The target is a nonstructural protein from unclassified Microviridae, possibly a single domain of it.

Target sequence: MKHVVCAVRDSAMGAYMRPFFVPSTGMAVRSFSDEVNRKGEDNAIASHPEDYEIWHVADFDDVSGAFVSPDVGCVRLARAKDLVKEAL

Starting nanobody, numbered sequentially along the chain: QVQLVETGGGLVQPGGSLRLSCTASGFTVRLNVMTWYRQAPGKQRELVAVIEAIEGDTNYTDSVRGRFTISRDNTKNMVYLQMNSLKPEDTAVYYCNVYTGDSWGQGTQVTVSS

This is the structural model for those sequences.
């Protein structure tokens, strides 16, 4: 069985933050979108959405114990700036 | 409901070109990461090309980079795959889909042989 592994990328630093397991790439985007729009003082992603992205970086195969990258390499699922909700 | 209809496959000689089309319904192409996959007989389906949501940046597997071009027409809700310099190893059924999507069309057969 393959398990989805995603990471947030800080594009200003050109680096991926600590990766995490998630039930699906769709759930990764939804959770990331919620974080982008979360009110709070210590939210770098919400403060600088132009610098953060959510990526699918690997699948973990629980039979082999291997992490396997997507064939095209890591896949950017969304940019934070595209997930910011407008205030009404 | 999500539907994907692939067209444009056929028989072509090595070095030839084909353009595949994908008509998508039930979702908006521009808002999704879209992909082309292929499946050769007896092999697993493999990703060959990706176009990212919104701004449309593209990526490819090494085996097709420089020969294949993924594109889209957001107004028609369509995705394309331009295939140039075709080789016998490109012979497969080609499918479009949302990245990691579970709804599949029938695909379109591409056969490269002399």
């Amino acid at each position: 069985m393959k398990h989805v592994v995603c990471a947030v990328r800080d594009s200003a630093m050109g680096a991926y933050m600590r990766p995490f397991f998630v039930p699906s790439t769709g759930m990764a985007v939804r959770s990331f979108s919620d974080e982008v729009n979360r009110k709070g003082e210590d939210n770098a992603i919400a403060s600088h959405p132009e610098d953060y992205e959510i990526w699918h970086v690997a699948d973990f195969d629980d039979v082999s114990g291997a992490f396997v990258s997507p064939d095209v390499g890591c896949v950017r699922l969304a940019r934070a700036k595209d997930l910011v909700k407008e205030a009404l | 409901q999500v539907q994907l209809v692939e067209t444009g496959g056929g028989l072509v000689q090595p070095g030839g070109s084909l353009r595949l089309s994908c008509t998508a319904s039930g979702f908006t192409v521009r808002l999704n990461v879209m992909t082309w996959y292929r499946q050769a007989p007896g092999k697993q389906r493999e990703l060959v090309a990706v176009i990212e949501a919104i701004e449309g940046d593209t990526n490819y597997t090494d085996s097709v980079r420089g020969r294949f071009t993924i594109s889209r027409d957001n107004t028609k809700n369509m995705v394309y795959l331009q295939m140039n310099s075709l080789k016998p190893e490109d012979t497969a059924v080609y499918y479009c889909n949302v990245y990691t999507g579970d709804s599949w069309g029938q695909g379109t057969q591409v056969t490269v042989s002399s």

Every structure and binding effect described here was computed, not measured.

The first design made the replacement Asn59→Leu in the nanobody's CDR2, where the asparagine hydrogen-bonded to the backbone of target Val72. It ranked higher and became the working design. Leucine lost that bond but lay against target Val72 and Val75, so covering these nonpolar side chains was probably worth more.

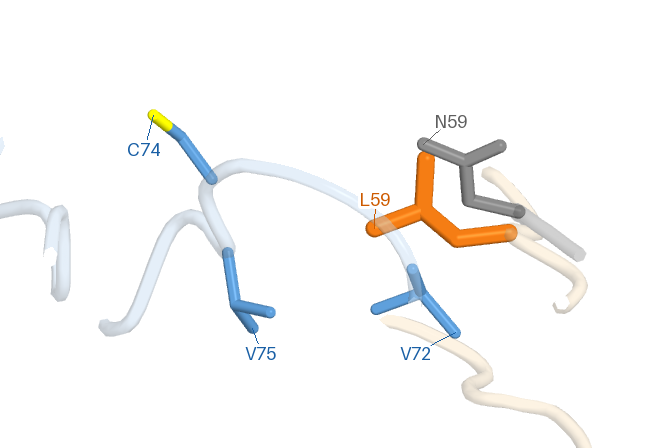
Asn59→Leu near Val72, Cys74 and Val75, with the old side chain gray, the new one orange and target residues blue. These views use one predicted model apiece and draw its polar contacts as dashes; the description keeps to bonds found in a majority of the models.

Leu59→Lys then exchanged that leucine, with its valine contacts, for a charged residue. The ranking was essentially unchanged, and leucine stayed. Lysine still touched target Val72 and hydrogen-bonded to the backbone of target Cys74, which may have offset losing Val75.

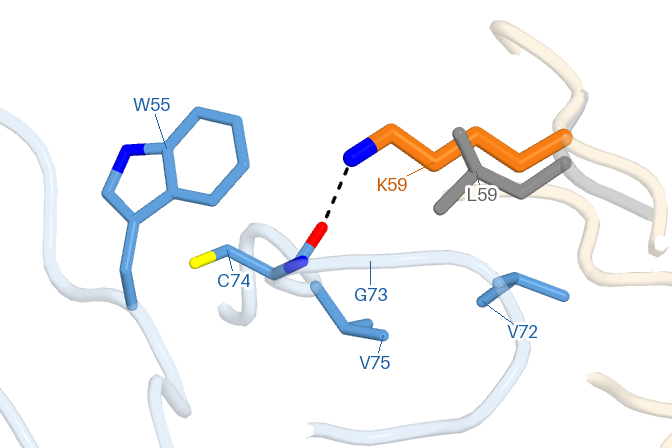
Leu59→Lys beside target Val72, Cys74 and Val75.

In CDR3, Thr100→Trp replaced a hydrogen-bond partner of target Thr25. This design underperformed in silico and was dropped. Tryptophan rested against Thr25 without the bond, suggesting that bulk was a poor substitute for a polar contact here.

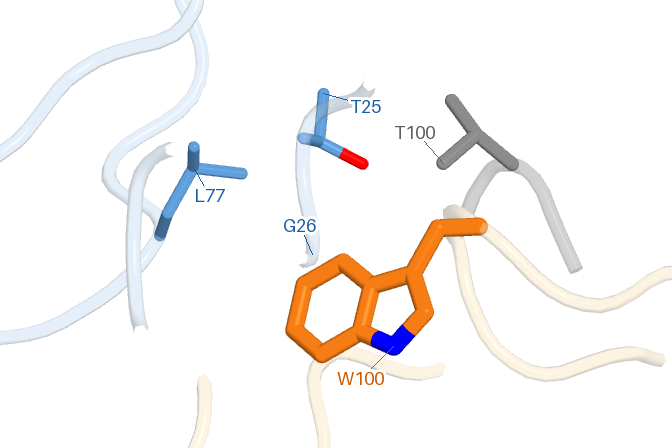
Thr100→Trp with target Thr25, Gly26 and Leu77.

Glu52→Tyr changed a CDR2 residue that lay against target Arg76 and formed a salt bridge with it. The design ranked far lower, and the glutamate was kept. No reliable binding arrangement emerged, so the contacts gave no explanation, though the ring may have been too large for the space.

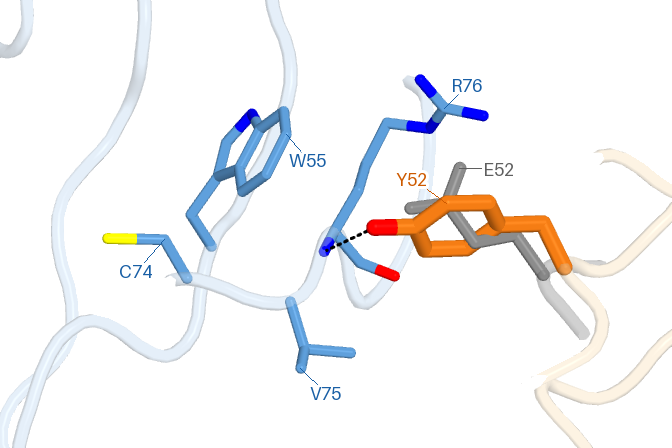
Glu52→Tyr near target Trp55, Val75 and Arg76.

Next came Val50→Arg + Tyr99→Met. Val50, in CDR2, touched target Val72, while Tyr99, in CDR3, hydrogen-bonded to target His56 and nestled against His56, Val75 and Leu77. The pair was predicted to destabilize the complex severely and was discarded. The model could not place the nanobody with confidence. A charge beside a valine or the loss of tyrosine's ring and hydroxyl could each have been responsible.

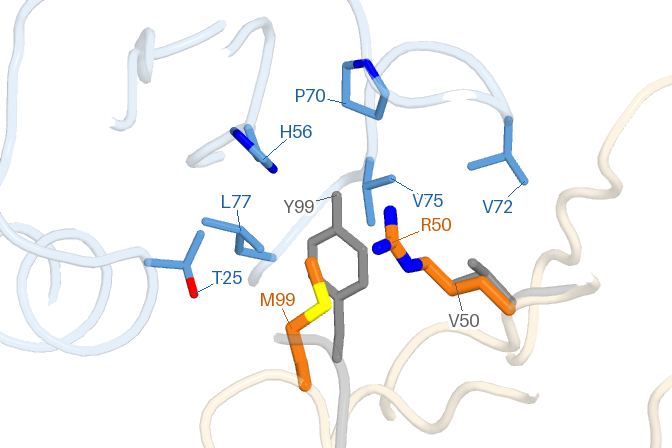
Val50→Arg + Tyr99→Met laid onto the working design's pose, near target His56, Val72, Val75 and Leu77.

Ile54→Ala shortened a CDR2 side chain in contact with target Asp82. It ranked about level with the working design, which kept its isoleucine. Alanine still reached Asp82, and nanobody Glu52 gained a hydrogen bond to the backbone of target Arg76. Isoleucine's extra carbons apparently offered little beside an acidic residue.

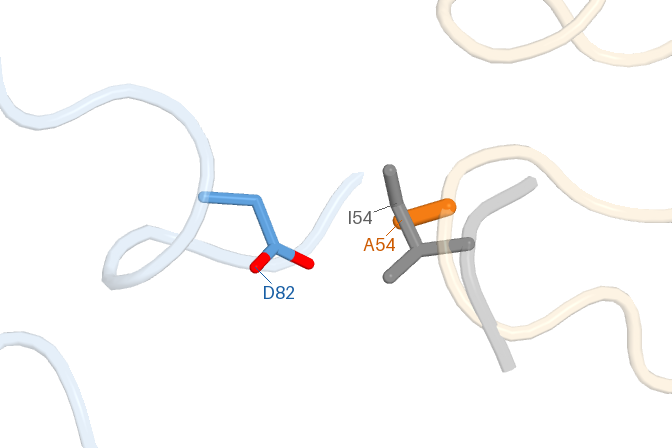
Ile54→Ala next to target Asp82.

Asp57→Ser + Leu59→Ile altered CDR2 at the aspartate that formed salt bridges with target Arg76 and Arg79, and at the leucine covering target Val72 and Val75. The result underperformed badly in silico and was set aside. Serine only grazed Arg76, and isoleucine kept Val72 but missed Val75. Either the lost charge pairing or the poorer nonpolar fit could have accounted for the drop.

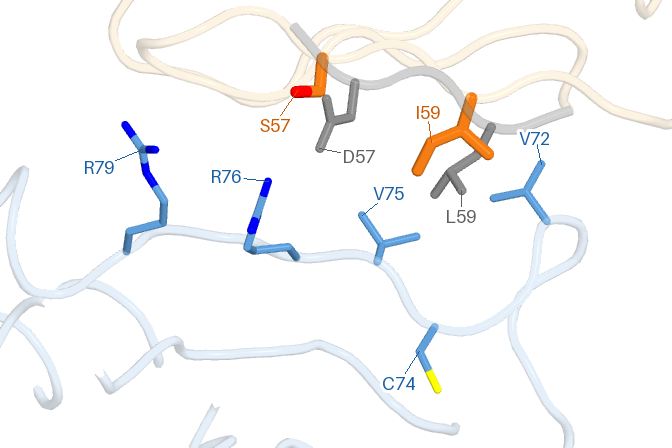
Asp57→Ser + Leu59→Ile with target Val72, Val75, Arg76 and Arg79.

Glu52→Gly + Thr100→Ile replaced the side chains paired with target Arg76 and Thr25, respectively. This design ranked much lower and was not kept. Its placement was too uncertain to read contacts from. Glycine leaves no side chain to lie against Arg76 and isoleucine cannot hydrogen-bond to Thr25, so both were plausible causes.

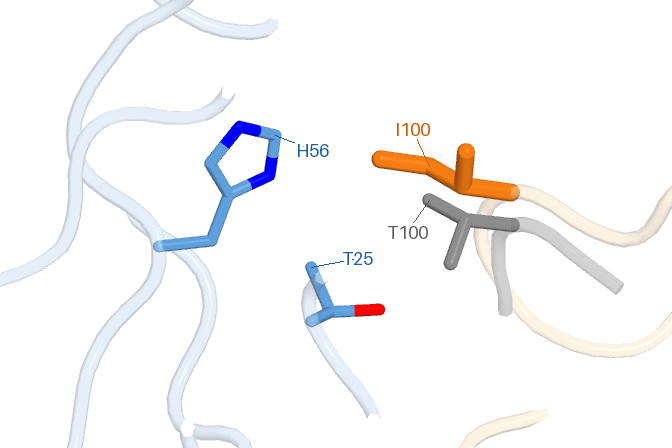
The Thr100→Ile replacement near target Thr25 and His56.

In Val50→Leu + Asp57→Gly, the old valine had touched target Val72 and the old aspartate had paired with target Arg76 and Arg79. Strong destabilization was predicted, and the working design stood. No dependable pose was found. This second poor result without Asp57 hinted that its charge mattered, but crowding by leucine or the backbone flexibility of glycine could also have contributed.

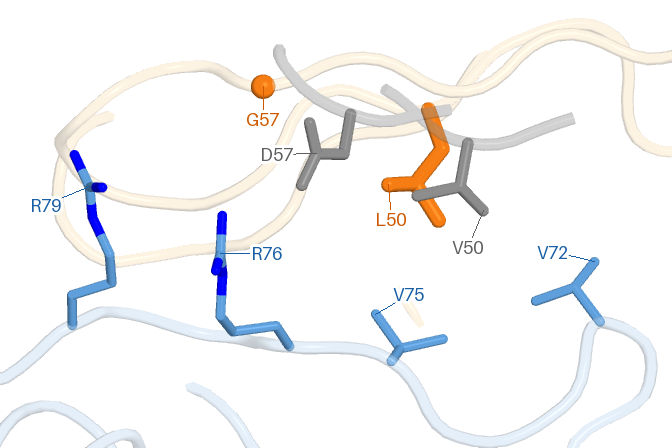
Val50→Leu + Asp57→Gly among target Val72, Val75, Arg76 and Arg79.

Val33→Ile + Ile54→Arg combined a change in CDR1, where valine touched target Leu77, with one at the CDR2 residue against target Asp82. It outperformed the working design in silico, and both replacements were carried forward. Ile33 reached target Val75 as well as Leu77, while Arg54 lay against Asp82 without a modelled salt bridge. Fuller nonpolar contact or a positive charge near the aspartate may have helped, but neither replacement was tested alone.

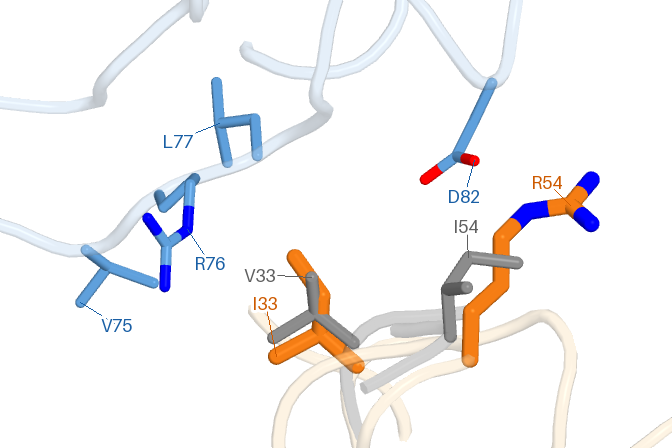
Val33→Ile + Ile54→Arg with target Val75, Leu77 and Asp82.

Tyr99→Trp enlarged the aromatic residue that hydrogen-bonded to target His56 and touched His56, Val75 and Leu77. The ranking fell sharply, so tyrosine remained. With no trustworthy pose, the cause could only be inferred: the site seemed to need tyrosine's particular shape and hydroxyl, which a larger ring could not supply.

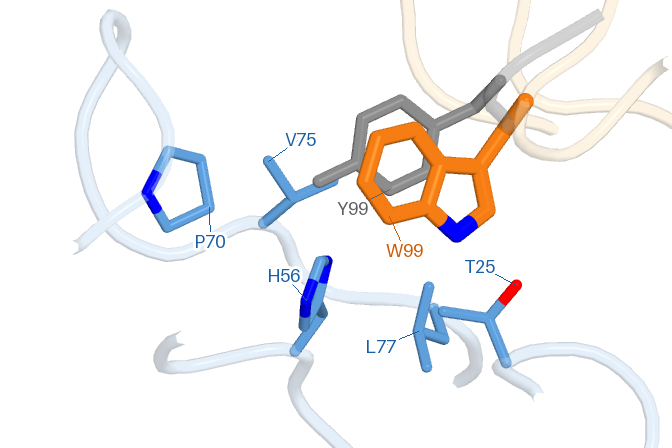
Tyr99→Trp laid onto the working design's pose, near target His56, Val75 and Leu77.

Arg54→Pro + Tyr99→Ser changed the residue touching target Asp82 along with that same tyrosine. The design underperformed by a wide margin in silico and was dropped. The nanobody's position could not be settled. Serine is probably too short to replace the ring against target Val75 and Leu77, and proline may also have distorted CDR2.

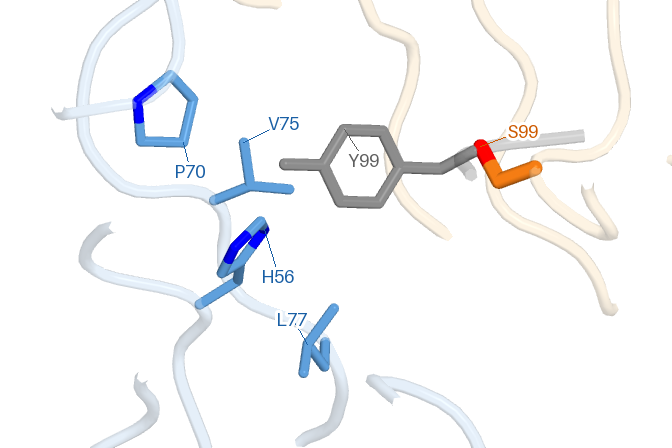
The Tyr99→Ser replacement laid onto the working design's pose, near target His56, Val75 and Leu77.

Glu55→Phe + Leu59→Ile followed. Glu55, in CDR2, lay against target Arg79 and formed salt bridges with Arg79 and Lys81, while Leu59 covered target Val72 and Val75. This combination ranked far lower and was not adopted. It yielded no credible arrangement. Removing an acid from a basic patch was a likely cost, although Ile59 had also featured in an earlier poor design.

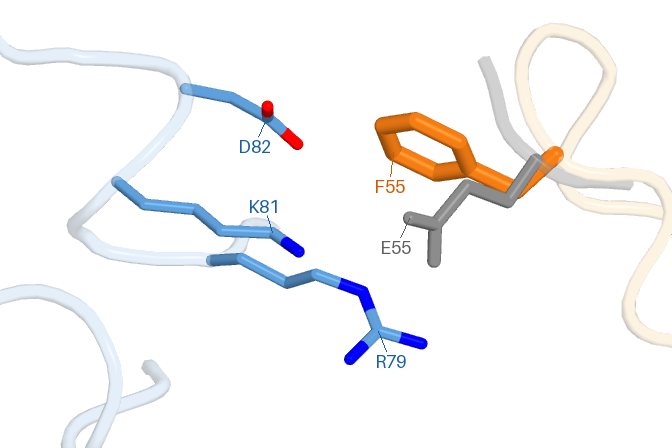
The Glu55→Phe replacement laid onto the working design's pose, beside target Arg79, Lys81 and Asp82.

Glu52→Leu + Thr100→Gln replaced the salt-bridge partner of target Arg76 and the hydrogen-bond partner of target Thr25. The pair was predicted to stabilize the complex and became the working design. Leucine lay against Arg76, presumably using the arginine's nonpolar stem, and glutamine preserved the bond to Thr25.

Elsewhere, nanobody Ile33 lost target Val75 and nanobody Glu55 lost its bridge to target Lys81, but framework Glu46 was no longer close to the like-charged target Asp71. The gain could not be assigned to either replacement, though it showed that a salt bridge at position 52 was dispensable in this combination.

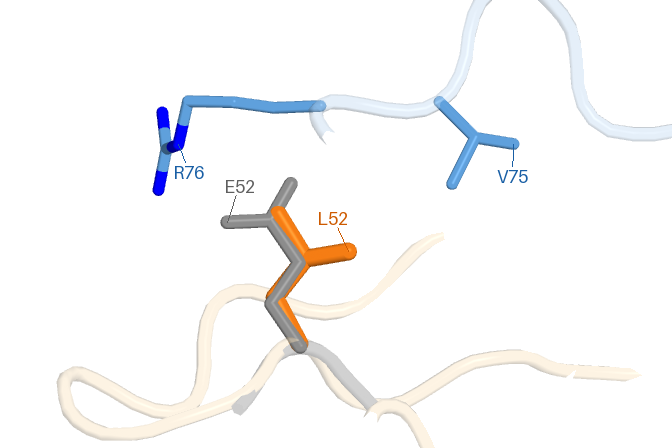
The Glu52→Leu replacement beside target Val75 and Arg76.

Leu52→Asp + Leu59→Asn exchanged the leucines resting on target Arg76 and on target Val72 and Val75. It ranked far lower, and both leucines stayed. Asp52 formed a salt bridge with Arg76, and Asn59 regained its bond to the Val72 backbone. Nanobody Glu55 and Asp57 gained bridges to target Lys81 and Arg79, respectively, while nanobody Glu46 again approached target Asp71. The added polar contacts apparently could not offset the lost nonpolar contact and renewed repulsion, consistent with the earlier preference for leucine over asparagine at position 59.

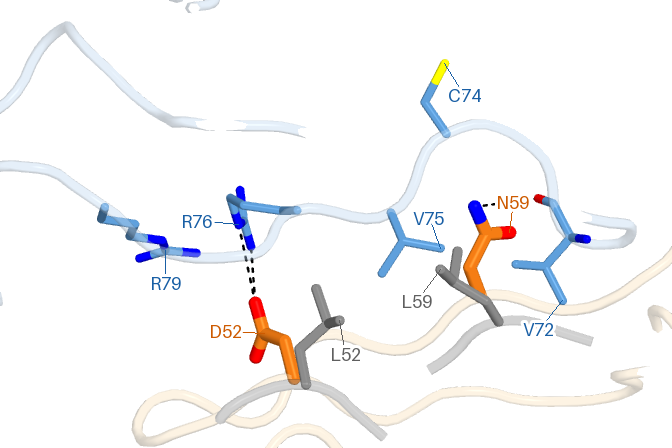
Leu52→Asp + Leu59→Asn with target Val72, Val75, Arg76 and Arg79.

Leu59→Phe + Tyr99→Asp changed the leucine on target Val72 and Val75 and the tyrosine on target His56, Val75 and Leu77. Heavy destabilization was predicted, and the design was discarded. No convincing pose was obtained. Aspartate would put a charge against nonpolar residues, and phenylalanine might not have fitted, but their effects could not be separated.

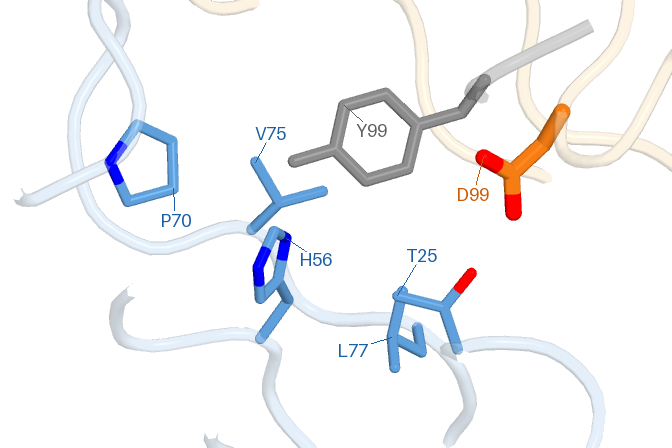
The Tyr99→Asp replacement laid onto the working design's pose, near target His56, Val75 and Leu77.

The best design overall carried Val33→Ile + Glu52→Leu + Ile54→Arg + Asn59→Leu + Thr100→Gln. It ranked far higher than the starting nanobody, and its predicted interface was moderately confident.

Final sequence: QVQLVETGGGLVQPGGSLRLSCTASGFTVRLNIMTWYRQAPGKQRELVAVILAREGDTLYTDSVRGRFTISRDNTKNMVYLQMNSLKPEDTAVYYCNVYQGDSWGQGTQVTVSS

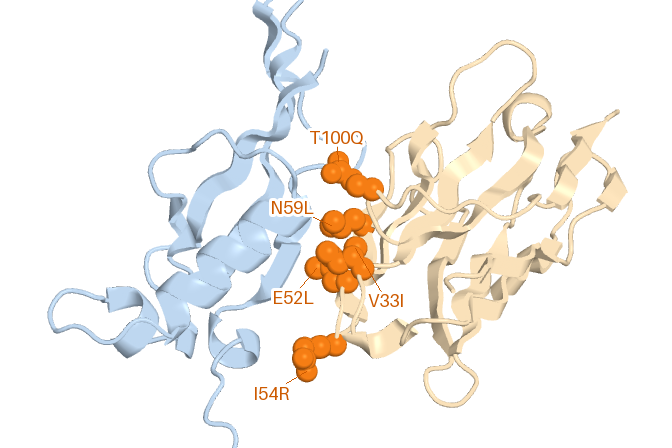
The final complex, with the target pale blue, the nanobody pale orange and side chains that differ from the start as orange spheres.

The predictions favored a binder that covered the target's nonpolar Val72, Val75 and Leu77. Nanobody Ile33, Leu47, Val50 and Leu59 provided aliphatic contacts there, although lysine served about as well at position 59. Tyr99 covered part of that surface while hydrogen-bonding to target His56, and every design that replaced it ranked far lower.

Around this patch, the predictions favored keeping acidic nanobody residues at 55 and 57, facing target Arg79 and Arg76, though these were only replaced in combinations. Position 52 accommodated leucine or glutamate against Arg76. Position 100 did best with a hydrogen-bond partner for target Thr25, either threonine or glutamine, while position 54 tolerated alanine, isoleucine or arginine beside target Asp82.

The predictions argued against large aromatic rings at nanobody positions 52 and 100, tryptophan at 99 and, less certainly, enlarging Val50. They also discouraged giving up well-fitted nonpolar contacts simply to add salt bridges or hydrogen bonds.